Substitutions in a minibinder against a TIGR01244 family phosphatase

The target is a TIGR01244 family phosphatase from Gammaproteobacteria.

Target sequence: MSNKINIFKISNDYSVAEQIFPEDLTEIKAAGFLAVICNRPDHEEFSQPTADAIADKCKKLGILFYHIPVLNMPIEDESIIKQHLIVKKSDGPVLAYCRSGQRSTVIWHAGLGNKLQIFDK

Starting binder sequence: SYLRELKEAFKSPEGFKRYVARLAEDIRFYGIRSKKILRGIEEELLEKAKGNPELQAFVREEFAKLYAQ

All structures and binding effects here are computed predictions that would need testing by experiment.

Step 1 changes F to K at position 29, in binder helix 2, where the ring rests against target N72. Is this variant predicted to bind more strongly than its parent, the starting design?

Result: No, about equally, so the parent stays. K29 only grazes target M73 and Q102, and binder Y30 also loses contact with N72. Packing against N72 seems to contribute little.

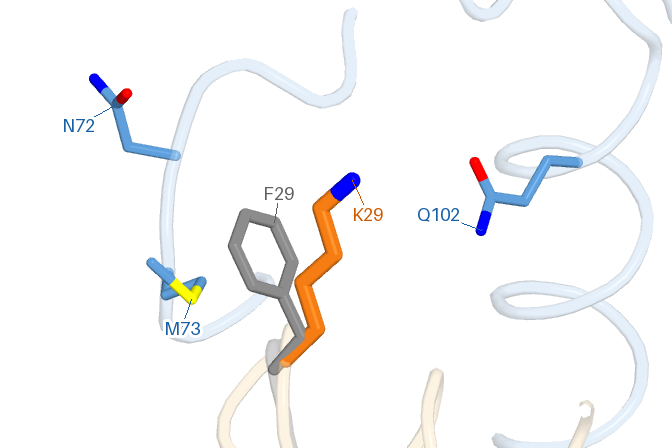
F to K at position 29 near target N72, M73 and Q102, with the old side chain gray, the new one orange and target residues blue. Only one of the repeated predictions is pictured each time, with dashes for its possible hydrogen bonds; the text goes by what most predictions agree on, which may be fewer bonds.

Step 2 changes E to H at position 44, in helix 3, where glutamate lies against target L112. Is predicted binding up, down or flat?

Result: Up, and this variant becomes the parent. H44 keeps the L112 contact and adds target W108. A largely uncharged ring probably suits these hydrophobic side chains better than a carboxylate does.

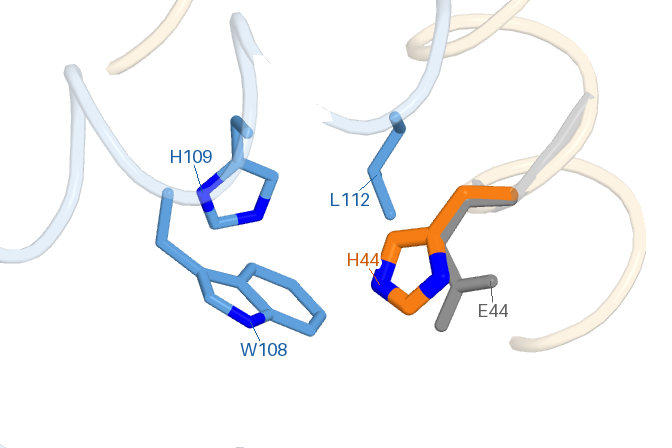
E to H at position 44, with target W108, H109 and L112.

Step 3 changes K to R at position 7, in helix 1. The lysine hydrogen-bonds to target N6 and leans on F8. Is the substitution tolerated without loss of predicted affinity?

Result: Yes, with little change, and the parent keeps K7. Arginine preserves both contacts and adds a hydrogen bond to the backbone of target I7. That bond may simply replace one with water, yielding little net benefit.

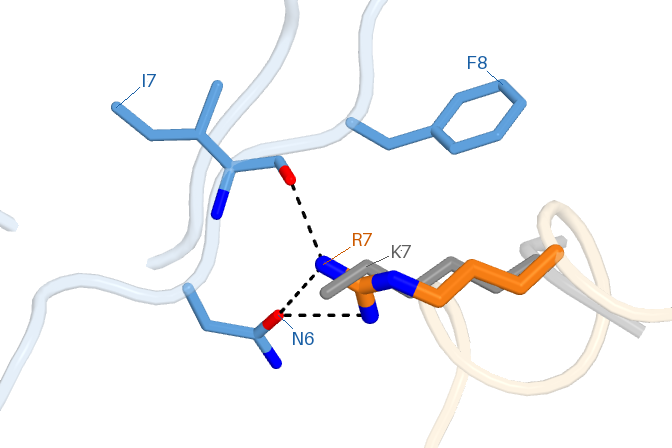
K to R at position 7, with target N6, I7 and F8.

Step 4 changes I to L at position 41, in helix 3, where isoleucine packs against target H109. Is the variant a stronger predicted binder than the parent?

Result: No, far weaker, so I41 stays. Leucine also touches H109, so the contacts do not explain the loss. The site may depend on exactly where the side chain branches.

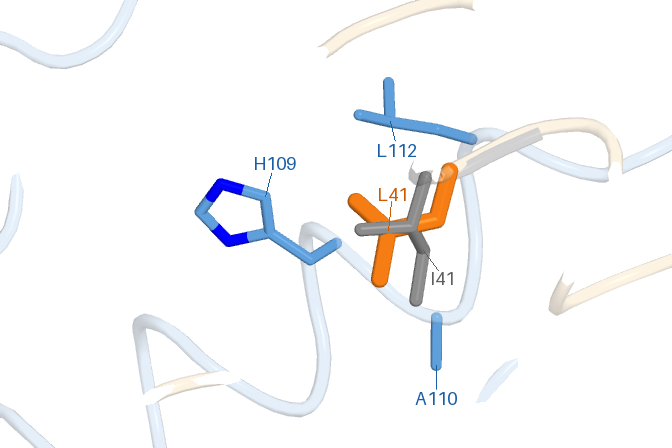
I to L at position 41, with target H109, A110 and L112.

Step 5 combines Y to S at position 2, Y to L at 30, I to F at 32 and G to Y at 40. Y2 in helix 1 covers target G101, Q102 and T105. Y30 in helix 2 sits among target V70, I75, R103 and V106, with a backbone hydrogen bond to I75. Loop residue I32 skims target V106 and A110, while G40 in helix 3 just reaches target L112, G113 and L116. Does modelled binding rise, fall or hold?

Result: It falls sharply, and the set is dropped. The binder cannot be placed reliably, so its new contacts are unknown. Losing two aromatic rings or crowding positions 32 and 40 could be responsible, but their effects cannot be separated.

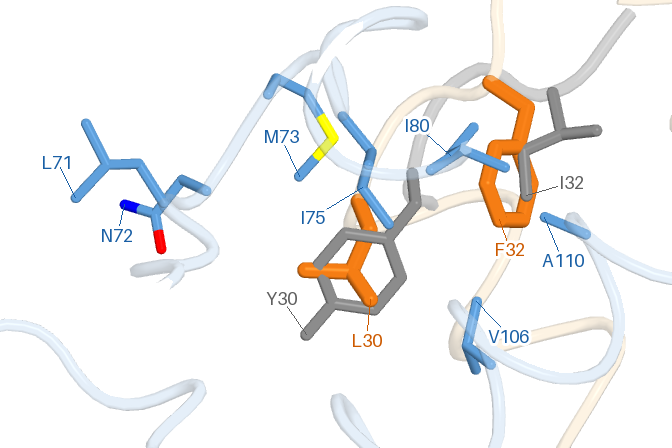
Y to L at position 30 and I to F at 32, with target residues including I75, V106 and A110.

Step 6 changes L to E at position 3, in helix 1, where leucine contacts target N6, A17 and E18. Does predicted affinity survive the substitution?

Result: No, much of it is lost, and L3 stays. E3 hydrogen-bonds to target N6 and touches F8, but lies near the negative charge of E18. Binder K7 loses its bond to N6. Charge repulsion and lost hydrophobic packing probably outweigh the new hydrogen bonds from binder Y2, R22 and K48.

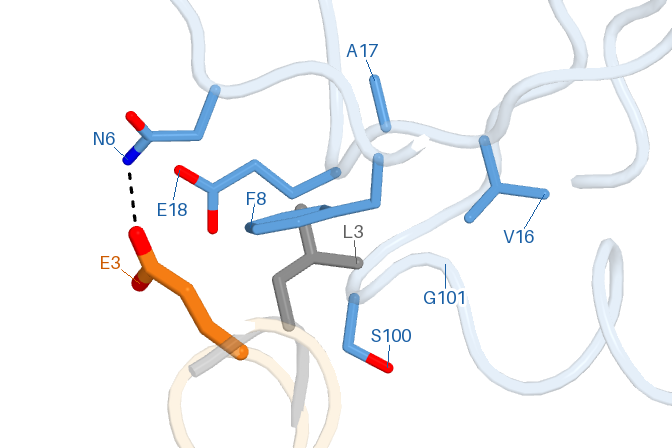
L to E at position 3, with target residues including N6, F8, A17 and E18.

Step 7 changes G to A at position 40, where helix 3 brushes target L112, G113 and L116. Is this variant expected to bind more strongly than the parent?

Result: Yes, and it becomes the new parent. The added methyl group packs against target L112. It probably fills a small gap, and alanine also favors a helix more than glycine does.

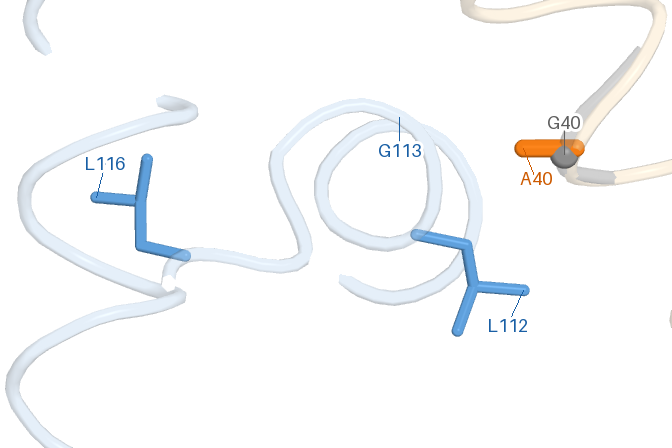
G to A at position 40, with target L112, G113 and L116.

Step 8 changes Y to L at position 2, where the ring lies across target G101, Q102 and T105. Is computed binding up, down or flat?

Result: Down, so Y2 stays. Leucine leaves that patch and only grazes target E18. New hydrogen bonds from binder S1 to target N6 and E18, and from binder K36 to target Q117, do not compensate. The patch seems to need tyrosine's reach and broad face.

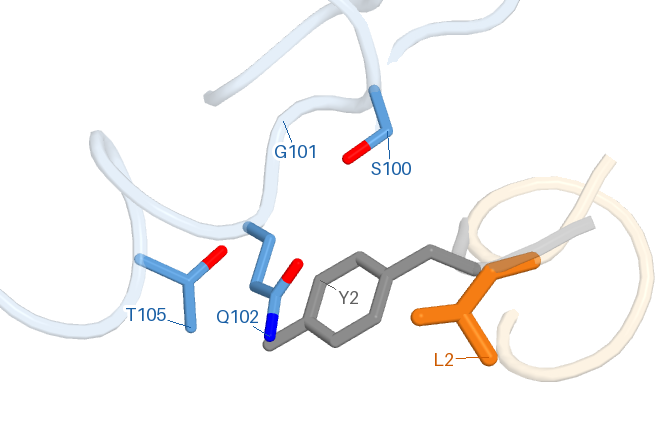
Y to L at position 2, with target S100, G101, Q102 and T105.

Step 9 changes L to I at position 3, which in this parent touches target N6, I7, A17 and E18. Is it tolerated without loss of modelled affinity?

Result: Yes, essentially unchanged, and the parent stands. Isoleucine trades target I7 for V16 and keeps the other contacts. Taken with the glutamate result, this suggests that hydrophobic character matters here more than branching.

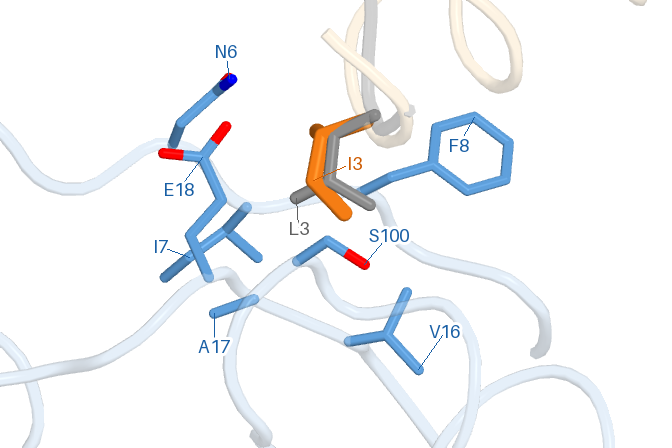
L to I at position 3, with target residues including N6, I7, V16, A17 and E18.

Step 10 changes F to Y at position 10, in helix 1, where the ring meets target F8. Is the variant a stronger predicted binder than the parent?

Result: No, roughly equivalent, and F10 is kept. Tyrosine meets F8 too, so the ring apparently does the work while the hydroxyl adds little.

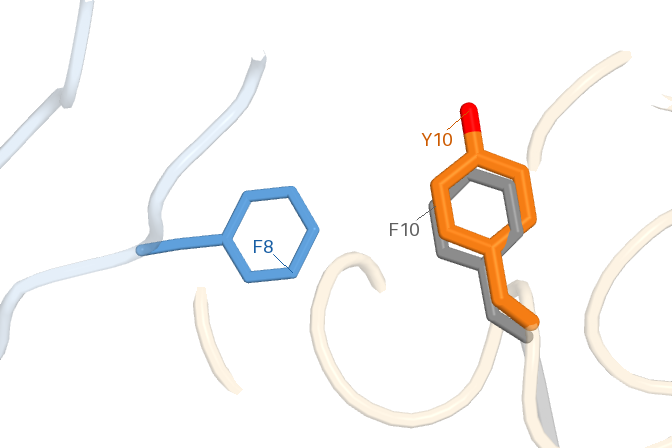
F to Y at position 10, with target F8.

Step 11 combines L to M at position 6, L to Q at 23, I to F at 32 and A to T at 40. L6 in helix 1 touches target F8, L23 in helix 2 touches target H109, and A40 touches target L112. I32 has only glancing contact with target I75, V106 and A110. Is predicted binding up, down or flat?

Result: Far down, and none is kept. M6 adds target I10 and T105, F32 packs more fully against its three neighbors, and T40 adds target G113. Q23, however, scarcely reaches target T105 and H109. A polar residue at 23 or crowding elsewhere may outweigh the added contacts, though no single substitution can be blamed.

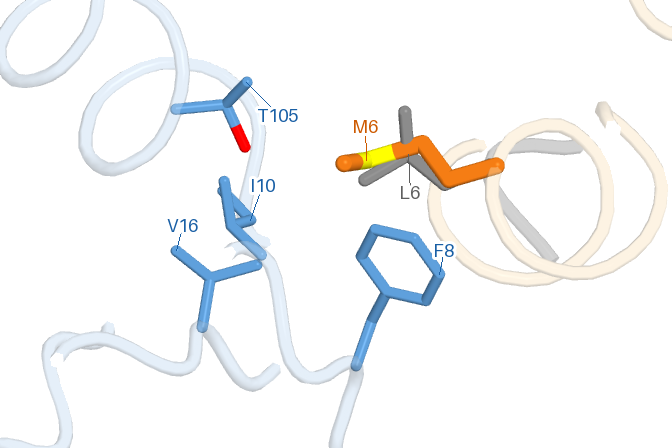
L to M at position 6, with target F8, I10, V16 and T105.

Step 12 combines L to I at position 3, E to M at 5, Y to F at 19 and I to R at 37. L3 contacts target N6, I7, A17 and E18, while E5, also in helix 1, has no lasting contact. Y19 in helix 2 hydrogen-bonds to target H109, and I37 in helix 3 rests on target A110. Is the set tolerated without loss of predicted affinity?

Result: Yes, and predicted affinity even improves, so all four enter the parent. R37 forms a salt bridge with target D77, packs against I80, and hydrogen-bonds to N114 and the A110 backbone. I3 again trades target I7 for V16, M5 stays clear of the target, and F19 loses the hydrogen bond and merely skims target T105 and H109. Binder I32 settles onto A110. The arginine's polar network is a plausible contributor, but this step does not isolate it.

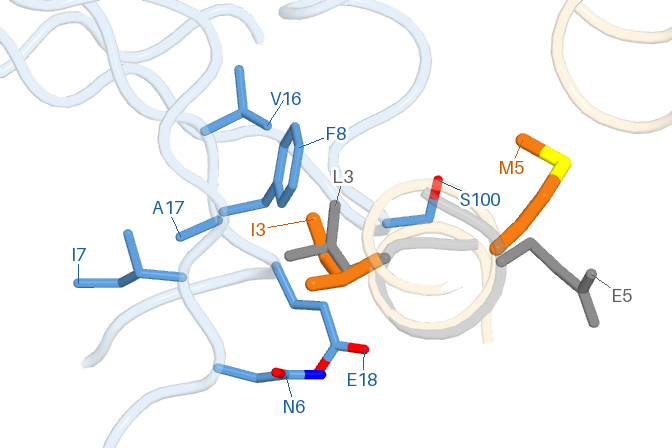
L to I at position 3 and E to M at 5, with target residues including N6, V16, A17 and E18.

Step 13 changes Y to F at position 30, which packs among target V70, I75, R103 and V106 and bonds backbone to backbone with I75. Is the variant modelled to bind more strongly than the parent?

Result: No, about the same, and Y30 stays. Phenylalanine retains all those interactions and adds target Q102, so the hydroxyl appears dispensable at this largely hydrophobic site.

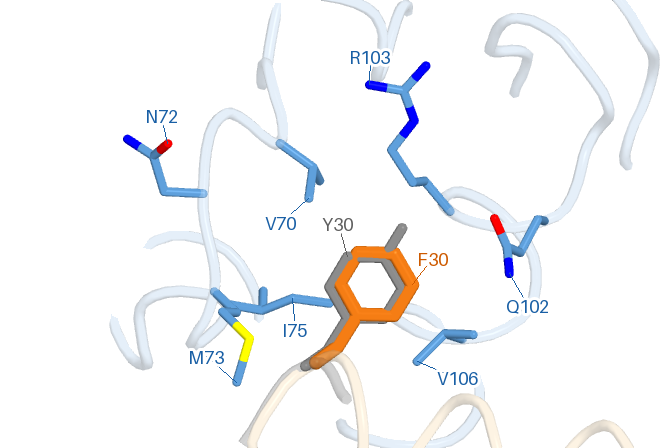
Y to F at position 30, with target residues including V70, I75, Q102, R103 and V106.

Step 14 changes L to I at position 6, where leucine lies against target F8. Does computed binding rise, fall or hold?

Result: It holds about level, and L6 is kept. Isoleucine also lies against F8, suggesting that either aliphatic shape can cover this part of the ring.

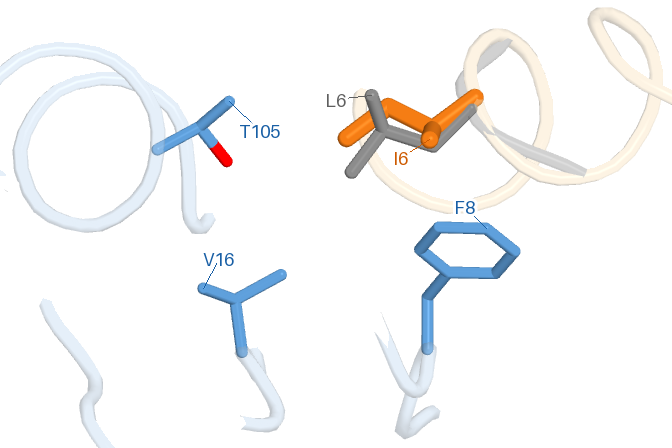
L to I at position 6, with target F8, V16 and T105.

Step 15 combines Y to L at position 2, I to A at 3, L to M at 6 and D to R at 26. Y2 covers target S100, G101, Q102 and T105, I3 contacts target N6, V16, A17 and E18, and L6 touches target F8. D26 in helix 2 hydrogen-bonds to target Q102 and packs against it and V106. Is predicted affinity preserved?

Result: No, it drops, and the parent stands. L2 retains only target Q102 and T105, A3 shifts to target F8, M6 moves to target I10 and H109, and R26 touches Q102 without the hydrogen bond. Binder R4 gains a salt bridge to target E18, but binder K7 loses its bond to target N6, and binder F10 leaves F8. Smaller side chains at 2 and 3 may unseat helix 1. Leucine at 2 is harmful alone in step 8, though its share here is unknown.

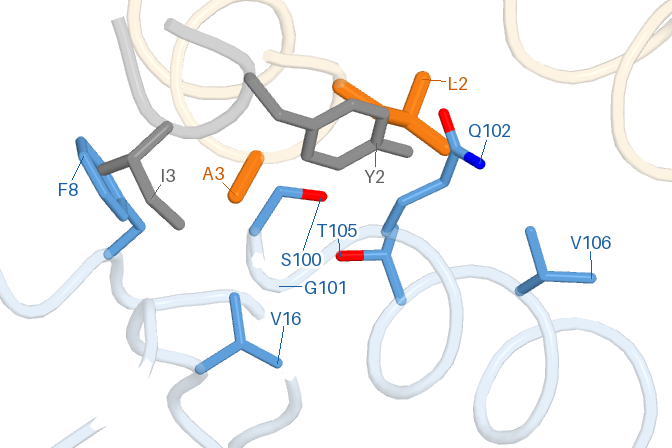
I to A at position 3 and Y to L at 2, with target residues including F8, V16, Q102 and T105.

Step 16 changes R to I at position 22, in helix 2, where arginine only brushes target Q102. Is the variant expected to bind more strongly than the parent?

Result: No, about equally, so R22 stays. Isoleucine makes no persistent contact with the target, and the position seems peripheral to the interface.

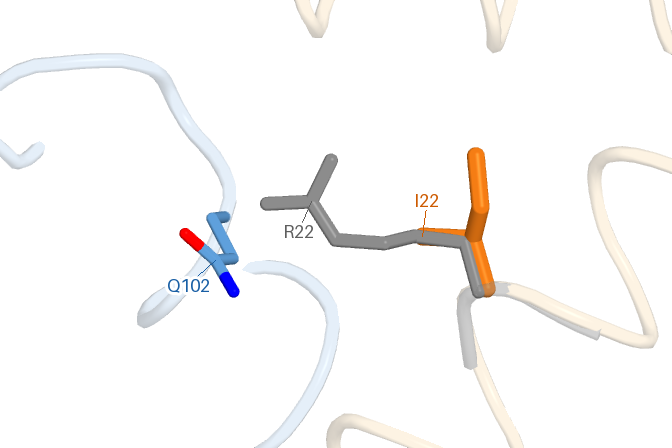
R to I at position 22, with target Q102.

Step 17 combines E to D at position 14, F to I at 29, Y to F at 30 and R to I at 37. E14 and F29, both in helix 2, have no stable target contact in this parent. Y30 occupies its site beside target I75, and R37 engages target D77, I80, A110 and N114. Is modelled binding up, down or flat?

Result: Flat, and the set is not adopted. D14 stays off the target, I29 grazes target M73, and F30 keeps its site and adds target Q102. I37 touches only target A110, against which binder I32 no longer packs. Either the arginine's network matters less than it appears to, or the other substitutions offset its loss.

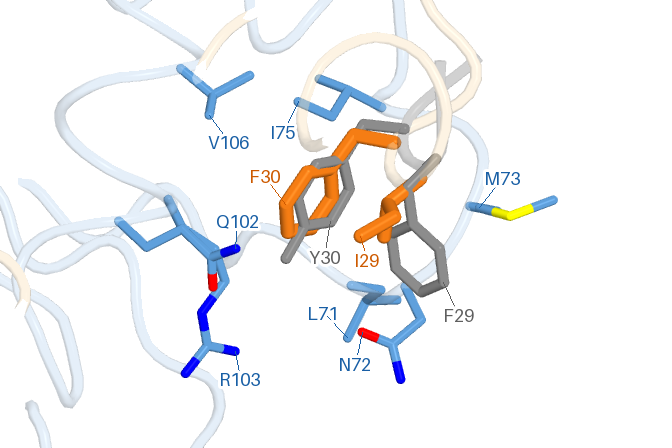
Y to F at position 30 and F to I at 29, with target residues including M73, I75, Q102 and V106.

Step 18 combines L to N at position 6, F to W at 10, Y to L at 30 and A to L at 40. L6 and F10 both touch target F8, Y30 contacts target V70, I75, R103 and V106, and A40 rests on target L112. Is the set tolerated without loss of computed affinity?

Result: No, the predicted loss is large, and the parent stays. Binder N6 keeps the F8 contact and gains a backbone hydrogen bond with target I7, while W10 moves to target I10. L30 trades target V70 for N72, and L40 trades target L112 for G113. Binder I3 and D26 lose packing against target E18 and V106, respectively. The fit is probably disturbed at several sites, with no one cause established.

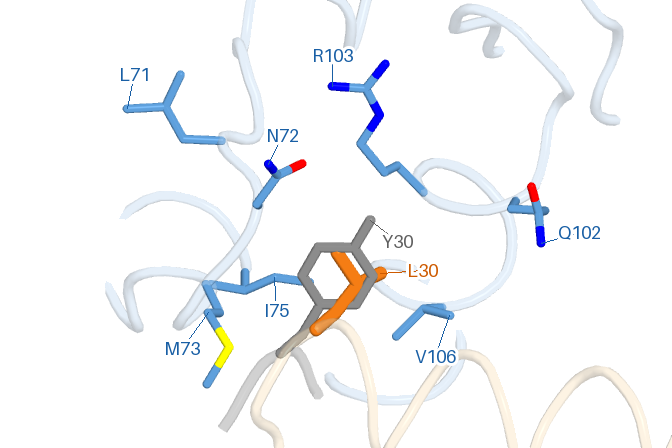
Y to L at position 30, with target residues including N72, I75, R103 and V106.

The best design is the one from step 12, predicted to bind far better than the start. It carries H44 from step 2, A40 from step 7, and I3, M5, F19 and R37 from step 12.

Final binder sequence: SYIRMLKEAFKSPEGFKRFVARLAEDIRFYGIRSKKRLRAIEEHLLEKAKGNPELQAFVREEFAKLYAQ

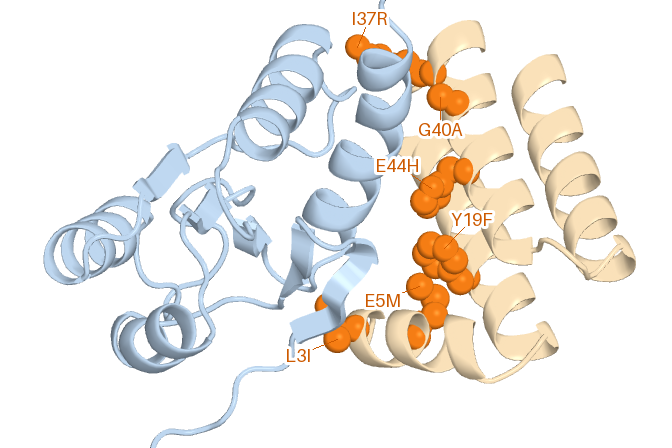
The final complex, with the target pale blue, the binder pale orange and side chains that differ from the start as orange spheres.

What do the predictions favor against this target? In helix 1, they favor tyrosine at 2 over target G101, Q102 and T105, and leucine or isoleucine at 3. Around target F8, they accept leucine or isoleucine at 6, lysine or arginine at 7, and phenylalanine or tyrosine at 10. In helix 2, tyrosine or phenylalanine at 30 fills the site beside target I75. Binder L23 against target H109 and binder D26 against target Q102 look worth keeping, though neither is changed alone.

In helix 3, the predictions favor alanine at 40 and histidine at 44 against target L112, and isoleucine at 41 against target H109. Arginine at 37 complements target D77, but its own benefit is uncertain. The clearest things to avoid are glutamate at 3, near target E18, and leucine at 2 or 41. Larger residues at 40, leucine at 30 and phenylalanine at 32 are also suspect, although that evidence comes only from combined substitutions.